The starting design is an antibody Fv set against a helix-hairpin-helix domain-containing protein from a Gammaproteobacteria bacterium.

Target sequence: MKLISQSAVLATFLFSATLNASPVNINTASASDIAKSLSGIGMSKAQQVVKYRQKNGNFQNAADIVLVKGIGSSTYEKNKADILIK

Starting design: VH: QVQLVQSGAEVKKPGSSVKVSCKASGGSFKFYVISWVRQAPGQGLEWMGGILALTGSTNYAQKFQGRVTITADESTSTAYMELSSLRSEDTAVYYCARIDLNDSSDPGYRTDGLDIWGQGTTVTVSS VL: QSALTQPASVSASPGQSITISCTGTSSDIGDSDDVSWYQQHPGKAPKLLIFDVSKRPSGVSHRFSGSKSGNTASLTISGLQAEDEADYYCSSSDLNRGLVFGTGTKVTVL

Backbone model:
Amino acid sequence: MKLISQSAVLATFLFSATLNASPVNINTASASDIAKSLSGIGMSKAQQVVKYRQKNGNFQNAADIVLVKGIGSSTYEKNKADILIK
Amino acid sequence: QVQLVQSGAEVKKPGSSVKVSCKASGGSFKFYVISWVRQAPGQGLEWMGGILALTGSTNYAQKFQGRVTITADESTSTAYMELSSLRSEDTAVYYCARIDLNDSSDPGYRTDGLDIWGQGTTVTVSS
Amino acid sequence: QSALTQPASVSASPGQSITISCTGTSSDIGDSDDVSWYQQHPGKAPKLLIFDVSKRPSGVSHRFSGSKSGNTASLTISGLQAEDEADYYCSSSDLNRGLVFGTGTKVTVL
């Protein structure tokens, strides 16, 4: 019974790492894909990202996502490697 | 305690340029949006433009497009506003003010208003 | 580009309530959650009273409240006090931090 196997523990760790966030192009992706891909960005915030680029044009810097209402430094830092503009 | 401290008063001739500085102390400057707002004598507030310090991305009011340049230097926590081709109508107090996009201590909470203002810089344009 | 419309002045006696209107377009006010209000005493920089239509920053009195209906935002000052005598400005912003201010309202405490 000490045999929750090393594989189960490793799978839990890897599973958590692979589900936190994934790369997404914020200039082309749908609100649904943005919400699936970025941690801490639900459908409401993802719709604000799409609304922002429609009104203001494509993001020229990935970090400009913080200009979107409801997205601050903590959400940006969590996702920065996965926020793509091209 | 966050403060914005601006450069001192300026007297300028028509046709010249002025550059006003705005130094932030305390807090995390890179997540500030620094806006510039002017107020002519006896008049209301007029937004000129702003900059996200993190990326250098700017937005300018249409009235000032082509005459105003806003920059930021993260290493000194200082934003700058330069207004060129000065006219007497540019006589005003020029304020810098921030929106803080930093929410690391309270994630999801951000004050989406200009919550800290500099003391103002009087620019007088006269011949 | 156009300033948001506010009354030029409002006055009332201490203890009364006043409401300041701020009218714009649907893009300025009606469809926007980015309405703010600022208080400015003579010779001083403005001070943020209200953001996101109705939210108060820490340290701002509950006597100040904000709301909107249609294309008009409102600031209400209840329990009017002498120190409330100041100029008041609304603002609206777009999603990229562009701002437009209202025309300003001078509040006089009688």
């Amino acid at each position: 019974m000490k045999l929750i196997s090393q594989s189960a523990v490793l799978a839990t760790f890897l599973f958590s790492a692979t589900l936190n966030a994934s790369p997404v192009n914020i200039n082309t992706a749908s609100a649904s894909d943005i919400a699936k891909s970025l941690s801490g960005i639900g459908m409401s915030k993802a719709q604000q990202v799409v609304k922002y680029r429609q009104k203001n044009g494509n993001f020229q810097n990935a970090a400009d996502i913080v200009l979107v209402k409801g997205i601050g430094s903590s959400t940006y830092e969590k996702n920065k490697a996965d926020i793509l503009i091209k | 305690q966050v403060q914005l401290v601006q450069s001192g008063a300026e007297v300028k001739k028509p046709g010249s340029s002025v550059k006003v500085s705005c130094k932030a102390s305390g807090g995390s400057f890179k997540f500030y949006v620094i806006s510039w707002v002017r107020q002519a004598p006896g008049q209301g507030l007029e937004w000129m433009g702003g900059i996200l310090a993190l990326t250098g991305s700017t937005n300018y009011a249409q009235k000032f497009q082509g005459r105003v340049t806003i920059t930021a230097d993260e290493s000194t926590s200082t934003a700058y506003m330069e207004l060129s081709s000065l006219r007497s109508e540019d006589t005003a107090v020029y304020y810098c003010a921030r929106i803080d996009l930093n929410d690391s201590s309270d994630p999801g909470y951000r004050t989406d208003g200009l919550d800290i203002w500099g003391q103002g810089t009087t620019v007088t344009v006269s011949s | 580009q156009s300033a948001l419309t506010q009354p030029a002045s409002v006055s009332a006696s201490p203890g009364q309530s006043i409401t300041i209107s701020c009218t714009g377009t649907s893009s300025d006010i009606g469809d926007s959650d980015d309405v703010s209000w600022y208080q400015q005493h003579p010779g001083k920089a403005p001070k943020l009273l209200i953001f996101d239509v109705s939210k108060r920053p820490s340290g701002v009195s509950h006597r100040f409240s904000g709301s909107k209906s249609g294309n008009t935002a409102s600031l209400t000052i209840s329990g009017l006090q002498a120190e409330d005598e100041a100029d008041y400005y609304c603002s609206s912003s777009d999603l990229n931090r562009g701002l437009v201010f209202g025309t300003g309202t001078k509040v006089t405490v009688l």

Numbering is sequential along each chain. CDR-H2 sits on the target's helical patch around Ala63, Asp64, Val66 and Leu67. CDR-H3 follows the loop from Val68 to Gly72 into the next helix at Ser73 and Ser74, and CDR-H1 lies on Ser73 and Tyr76. Light-chain Asp34 and Asp52 pair with the target's Lys69, while CDR-L3 reaches its Lys51 and Tyr52.

Nothing here was assayed: all structures and effects on binding are model predictions. Each trial is compared with the parent sequence, the best design so far.

## Trial 1

What happens when heavy-chain L101H and D103S, in CDR-H3, join light-chain L95F in CDR-L3? Predicted affinity falls sharply. His101 still meets the target's Val66, but Ser103 keeps only part of the aspartate's hydrogen bonding to Ser73 and Ser74. Phe95 leaves the target's Lys51 and Tyr52 for Leu67. The starting design remains the parent sequence.

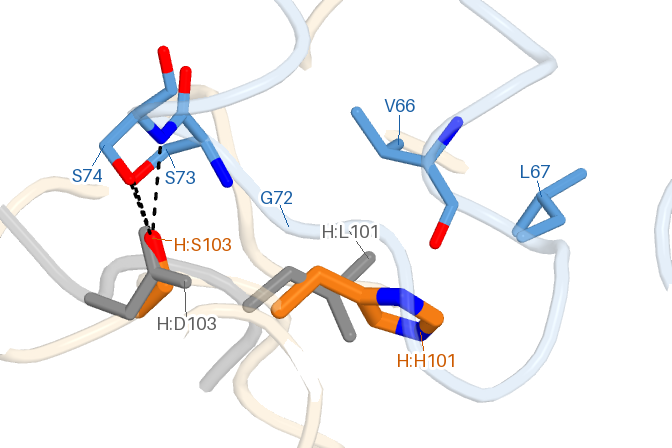
Heavy-chain D103S and L101H beside the target's Val66, Ser73 and Ser74, with old side chains gray, new ones orange and target residues blue. These views use one predicted model apiece and draw its polar contacts as dashes; some don't hold up in repeat predictions, and the text doesn't count them.

## Trial 2

How do heavy-chain R110Y, in CDR-H3, and light-chain N96P, in CDR-L3, fare? The modelled interaction gets stronger. Arg110 hydrogen bonds to the target backbone at Val66, Val68 and Ile71, whereas Tyr110 bonds to Gly70 and rests against it. Glycine leaves backbone exposed, which may suit a flat ring. Pro96 also gains contact with the target's Tyr52, so either replacement could be responsible. Both enter the parent sequence.

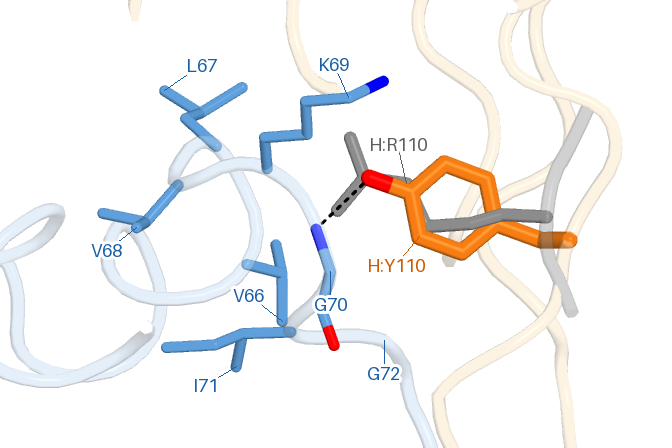
Heavy-chain R110Y along the target's Val66 to Gly72.

## Trial 3

What follows from heavy-chain T55Q, in CDR-H2, with light-chain P96N? Predicted binding is reduced. Gln55 still touches the target's Asn61 and Ala63 but loses threonine's hydrogen bond to Asp64. Asn96 gains a bond to the target's Tyr52, making position 55 the likelier cause. Neither replacement is kept.

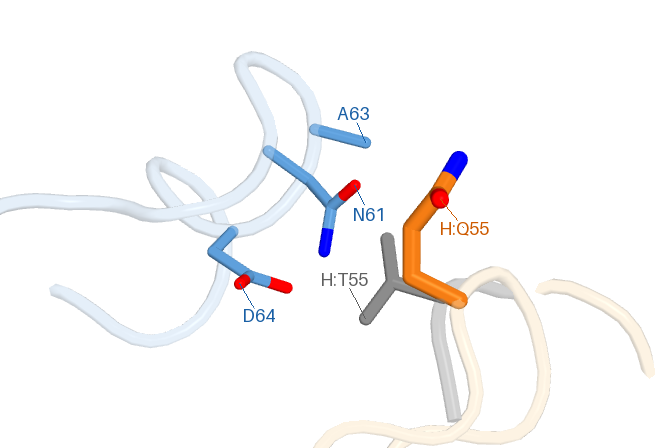
Heavy-chain T55Q near the target's Asn61, Ala63 and Asp64.

## Trial 4

What about heavy-chain F31H, in CDR-H1, with Y110V and D112Q in CDR-H3? The modelled interaction gets much weaker. His31 loses phenylalanine's contact with the target's Tyr76, Val110 has no hydroxyl to offer Gly70, and neutral Gln112 cannot form a salt bridge with Lys69. Any of these could contribute, and the parent sequence stands.

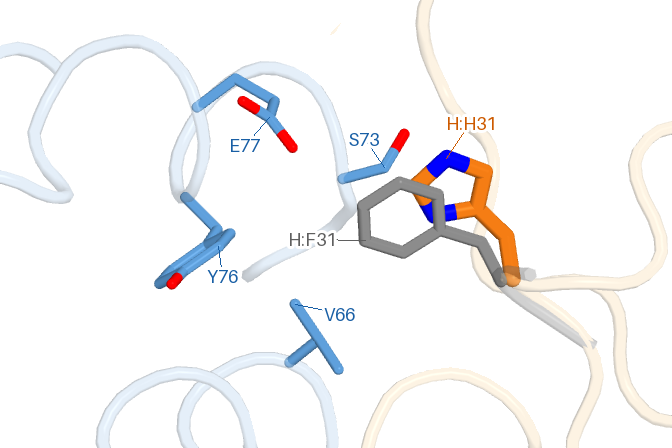
Heavy-chain F31H beside the target's Ser73 and Tyr76.

## Trial 5

Where do heavy-chain L101F and P107R, both in CDR-H3, lead? Predicted affinity falls. Phe101 keeps the backbone hydrogen bond with the target's Ser73 but loses leucine's fit against Val66. Arg107 finds no lasting partner, whereas proline rests on the target's Ser74. Both are dropped.

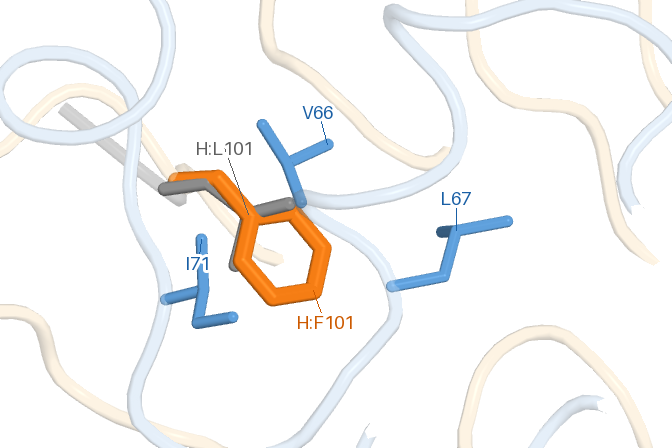
Heavy-chain L101F near the target's Val66, Leu67 and Ile71.

## Trial 6

How does heavy-chain T55K work with light-chain L95F? Predicted binding is reduced. Lys55 forms no salt bridge with the target's Asp64 and, of threonine's partners, retains only Asn61. Position 95 is marginal with either side chain, so the loss probably lies in CDR-H2. The parent sequence stays.

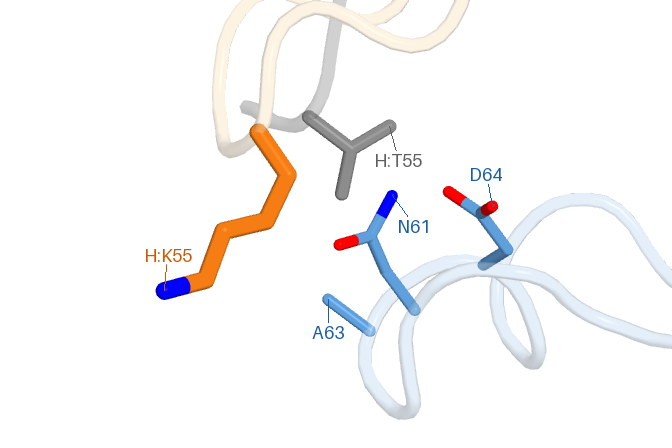
Heavy-chain T55K near the target's Asn61, Ala63 and Asp64.

## Trial 7

What comes of heavy-chain V33A, in CDR-H1, plus T55H? Predicted affinity drops steeply. Ala33 gives up valine's faint contact with the target's Leu67, and His55, like glutamine and lysine, loses Asp64. Threonine's short reach seems to place its hydroxyl where these longer side chains cannot bond. Neither replacement is retained.

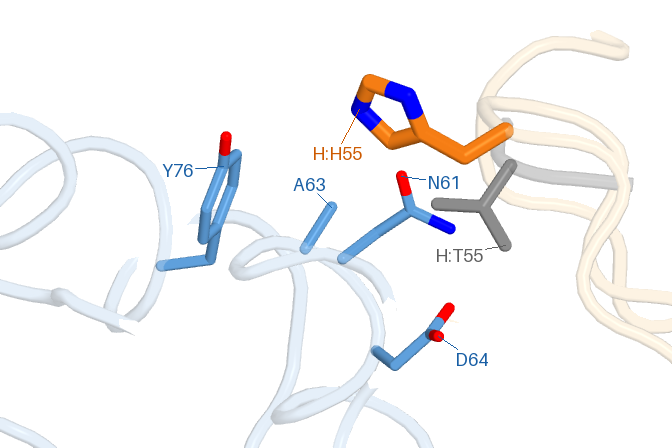
Heavy-chain T55H near the target's Asn61, Ala63 and Asp64.

## Trial 8

What do light-chain P96G and R97I do in CDR-L3? Predicted binding is essentially unchanged. Gly96 only grazes the target's Tyr52, and position 97 has no stable contact before or after. Proline's packing therefore appears to contribute little. The parent sequence is left as it is.

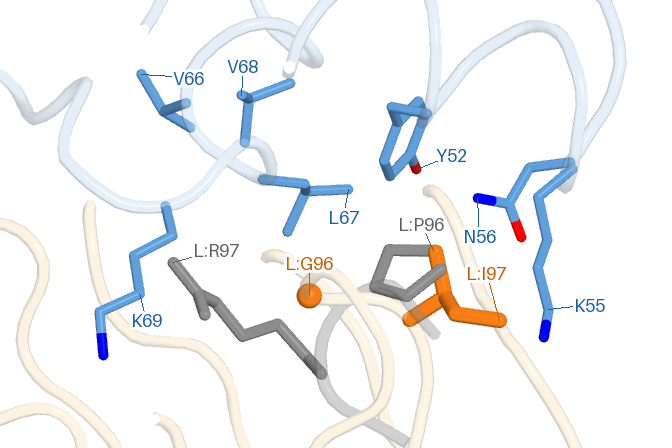
Light-chain P96G and R97I near the target's Tyr52, Asn56 and Leu67.

## Trial 9

How does CDR-H2 respond to heavy-chain L52D and S57Y? The modelled interaction becomes far weaker. Leu52 covers the target's nonpolar Val66 and Leu67, which charged Asp52 hardly reaches. Tyr57 lies on Leu67, but the hydrogen bonds from heavy-chain positions 57 and 55 to the target's Asp64 both disappear. The pair is discarded.

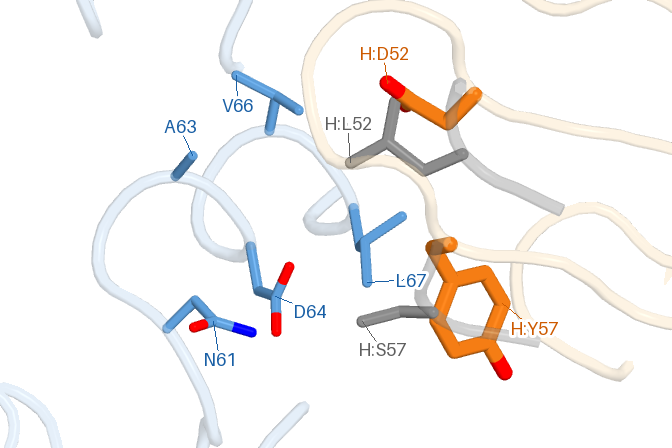
Heavy-chain L52D and S57Y beside the target's Asp64, Val66 and Leu67.

## Trial 10

What is the effect of heavy-chain D103T, P107T and Y110R? Predicted binding is greatly reduced. Thr103 loses Gly72 and much of the hydrogen bonding to the target's Ser73 and Ser74. Thr107 leaves Ser74, and Arg110 exchanges Gly70 for the backbone of Ile71. The loosening spans CDR-H3, and none of these is kept.

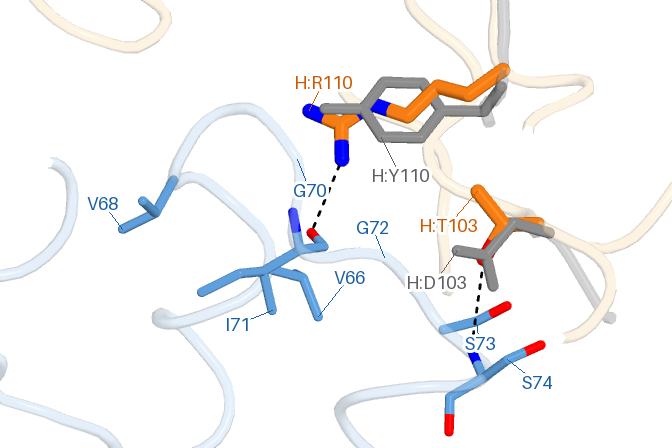
Heavy-chain D103T and Y110R along the target's Gly70 to Ser74.

## Trial 11

What happens with heavy-chain V33I and L54I, in CDR-H1 and CDR-H2, plus light-chain P96N? Predicted affinity rises. Ile33, a carbon larger than valine, now sits against the target's Leu67, while Ile54 keeps the contact with Ala63. Asn96 hydrogen bonds to the target's Asn56, and light-chain Arg97 to the Leu67 backbone. Heavy-chain Asp112 loses its salt bridge to the target's Lys69. No replacement can be credited alone, and all three join the parent sequence.

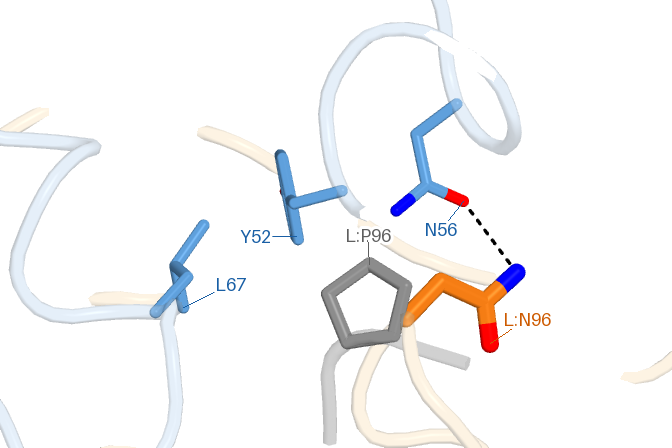
Light-chain P96N beside the target's Tyr52, Asn56 and Leu67.

## Trial 12

How do heavy-chain L101S and P107Y combine with light-chain D94S in CDR-L3? The modelled interaction gets weaker. Small Ser101 loses the target's Val66, Tyr107 leaves Ser74, and Ser94 loses a backbone hydrogen bond to Lys69. Heavy-chain Asp112 regains its salt bridge, apparently without compensating. The parent sequence holds.

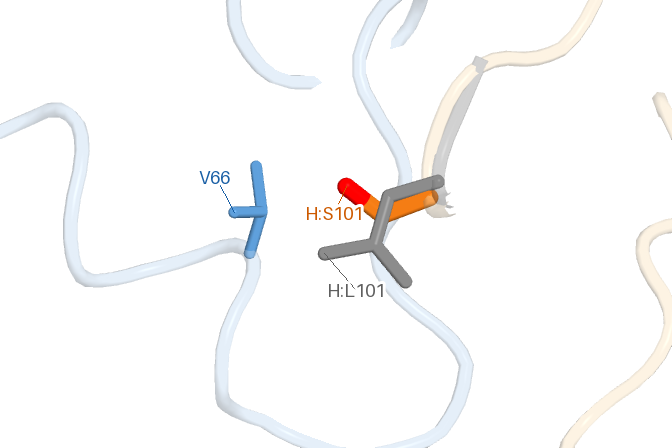
Heavy-chain L101S next to the target's Val66.

## Trial 13

What results from heavy-chain D103H and G108Q, in CDR-H3, with light-chain R97L? Predicted affinity falls a long way. His103 merely brushes the target's Ser73. Aspartate probably suits this spot because its carboxylate can accept hydrogen bonds from backbone amides exposed at the start of a helix. Gln108 makes no stable contact, heavy-chain Pro107 and Tyr110 lose theirs, and Leu97 loses the bond to the target's Leu67. All are dropped.

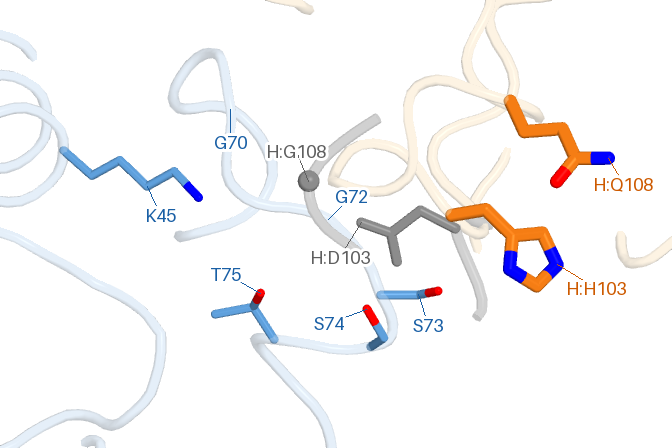
Heavy-chain D103H and G108Q near the target's Gly70, Ser73 and Ser74.

## Trial 14

What about heavy-chain N102S and Y110R, in CDR-H3, with light-chain L95A? Predicted binding is reduced. Position 102 stays peripheral, and Arg110 recovers its original backbone bonds at the expense of the target's Gly70. Ala95 loses leucine's contact with the target's Lys51 and Lys55, and light-chain Asn96 and Arg97 lose their hydrogen bonds. Either chain could be responsible, and the parent sequence stays.

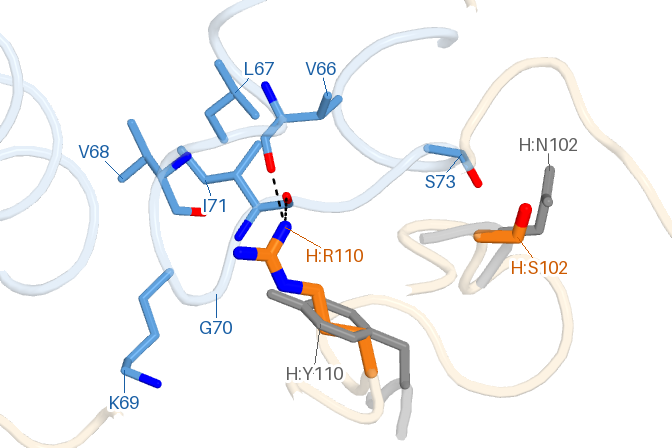
Heavy-chain Y110R and N102S along the target's Val66 to Ser73.

## Trial 15

Where do heavy-chain K30N, in CDR-H1, and light-chain D94Y lead? Predicted affinity stays about level. Asn30 loses a salt bridge to the target's Glu77, and Tyr94 a backbone bond to Lys69, while heavy-chain Asp112 pairs with Lys69 again. The lost contacts may be minor or offset; the structure does not settle which. Neither replacement is adopted.

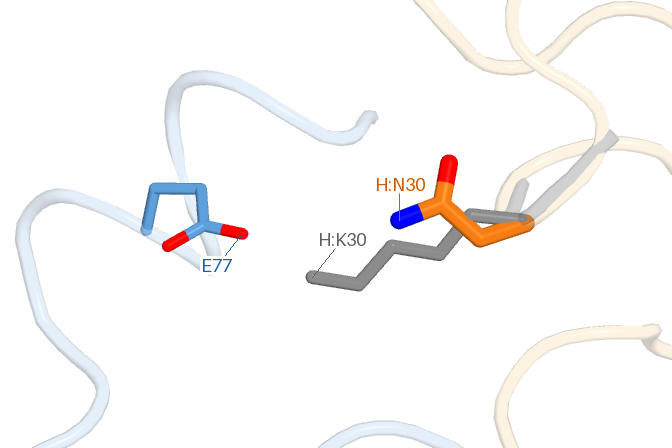
Heavy-chain K30N near the target's Glu77.

## Trial 16

How do heavy-chain L52I and I54D fare in CDR-H2? The modelled interaction gets much weaker. No reliable pose emerges, so the new contacts are unknown. In the parent sequence, which stands, these positions cover the target's Ala63, Val66 and Leu67. A carboxylate on that nonpolar surface, near the target's Asp64, is a plausible cause, though isoleucine's different branching could also matter.

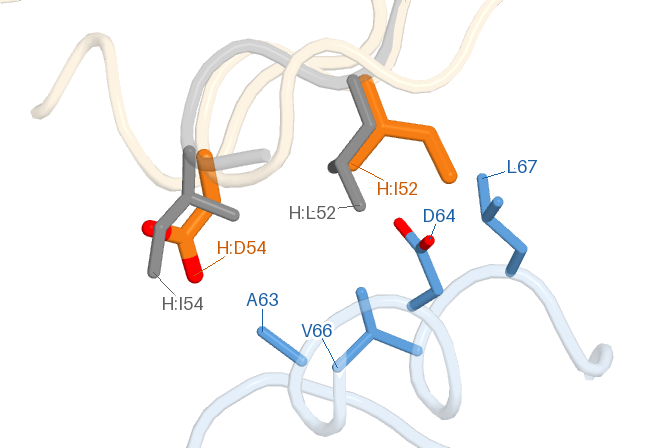
Heavy-chain L52I and I54D laid onto the parent sequence's pose, near the target's Ala63, Asp64, Val66 and Leu67.

## Trial 17

What follows from heavy-chain I54L, L101Y and Y110S? Predicted binding is sharply reduced. Leu54 only skims the target's Ala63, and Ser110 loses Gly70. Tyr101 still meets the target's Val66, but heavy-chain Lys30 and Phe31 lose contacts, perhaps because the larger ring displaces CDR-H1. None is carried forward.

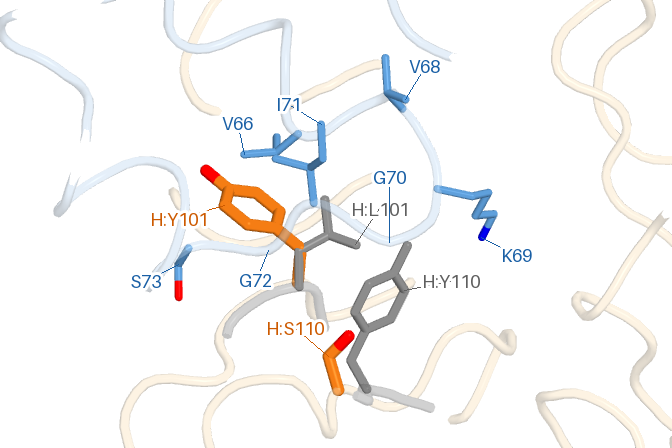
Heavy-chain L101Y and Y110S near the target's Val66, Gly70 and Ser73.

## What does this target want from a binder?

The best design comes from trial 11, and its predicted binding is greatly improved over the start, with a confidently modelled interface. It carries heavy-chain V33I, L54I and R110Y, with light-chain position 96 back at asparagine.

Final design: VH: QVQLVQSGAEVKKPGSSVKVSCKASGGSFKFYIISWVRQAPGQGLEWMGGILAITGSTNYAQKFQGRVTITADESTSTAYMELSSLRSEDTAVYYCARIDLNDSSDPGYYTDGLDIWGQGTTVTVSS VL: QSALTQPASVSASPGQSITISCTGTSSDIGDSDDVSWYQQHPGKAPKLLIFDVSKRPSGVSHRFSGSKSGNTASLTISGLQAEDEADYYCSSSDLNRGLVFGTGTKVTVL

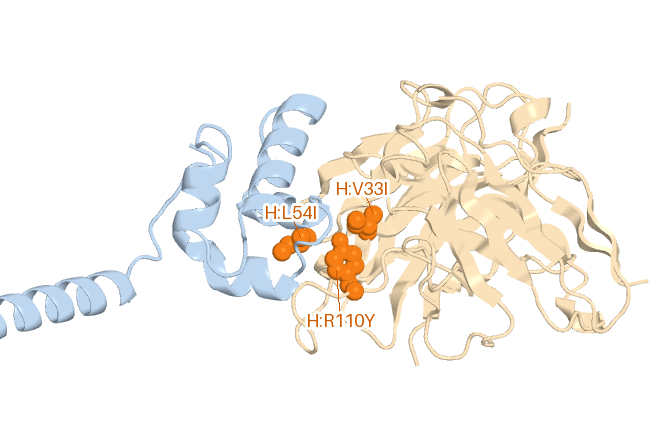
The final complex, target pale blue and binder pale orange, with side chains that differ from the start as orange spheres.

Because replacements always came in groups, individual preferences are inferences. The predictions favor nonpolar cover for the target's Ala63, Val66 and Leu67, from heavy-chain Ile33, Leu52, Ile54 and Leu101, with Phe31 extending to the target's Tyr76. Beside that patch, the target's Asp64 takes short hydroxyl side chains, heavy-chain Thr55 and Ser57.

In CDR-H3, they favor Asp103 against the target's Ser73 and Ser74, Pro107 alongside, and Tyr110 on the target's Gly70. Light-chain Asp34 supplies a negative charge for the target's Lys69, though it was never varied. Light-chain positions 94, 96 and 97 and heavy-chain position 30 appear more tolerant.

The predictions argue against aspartate over the nonpolar patch, longer side chains at heavy-chain position 55, rings or serine in place of heavy-chain Leu101, and giving up heavy-chain Asp103 or Tyr110.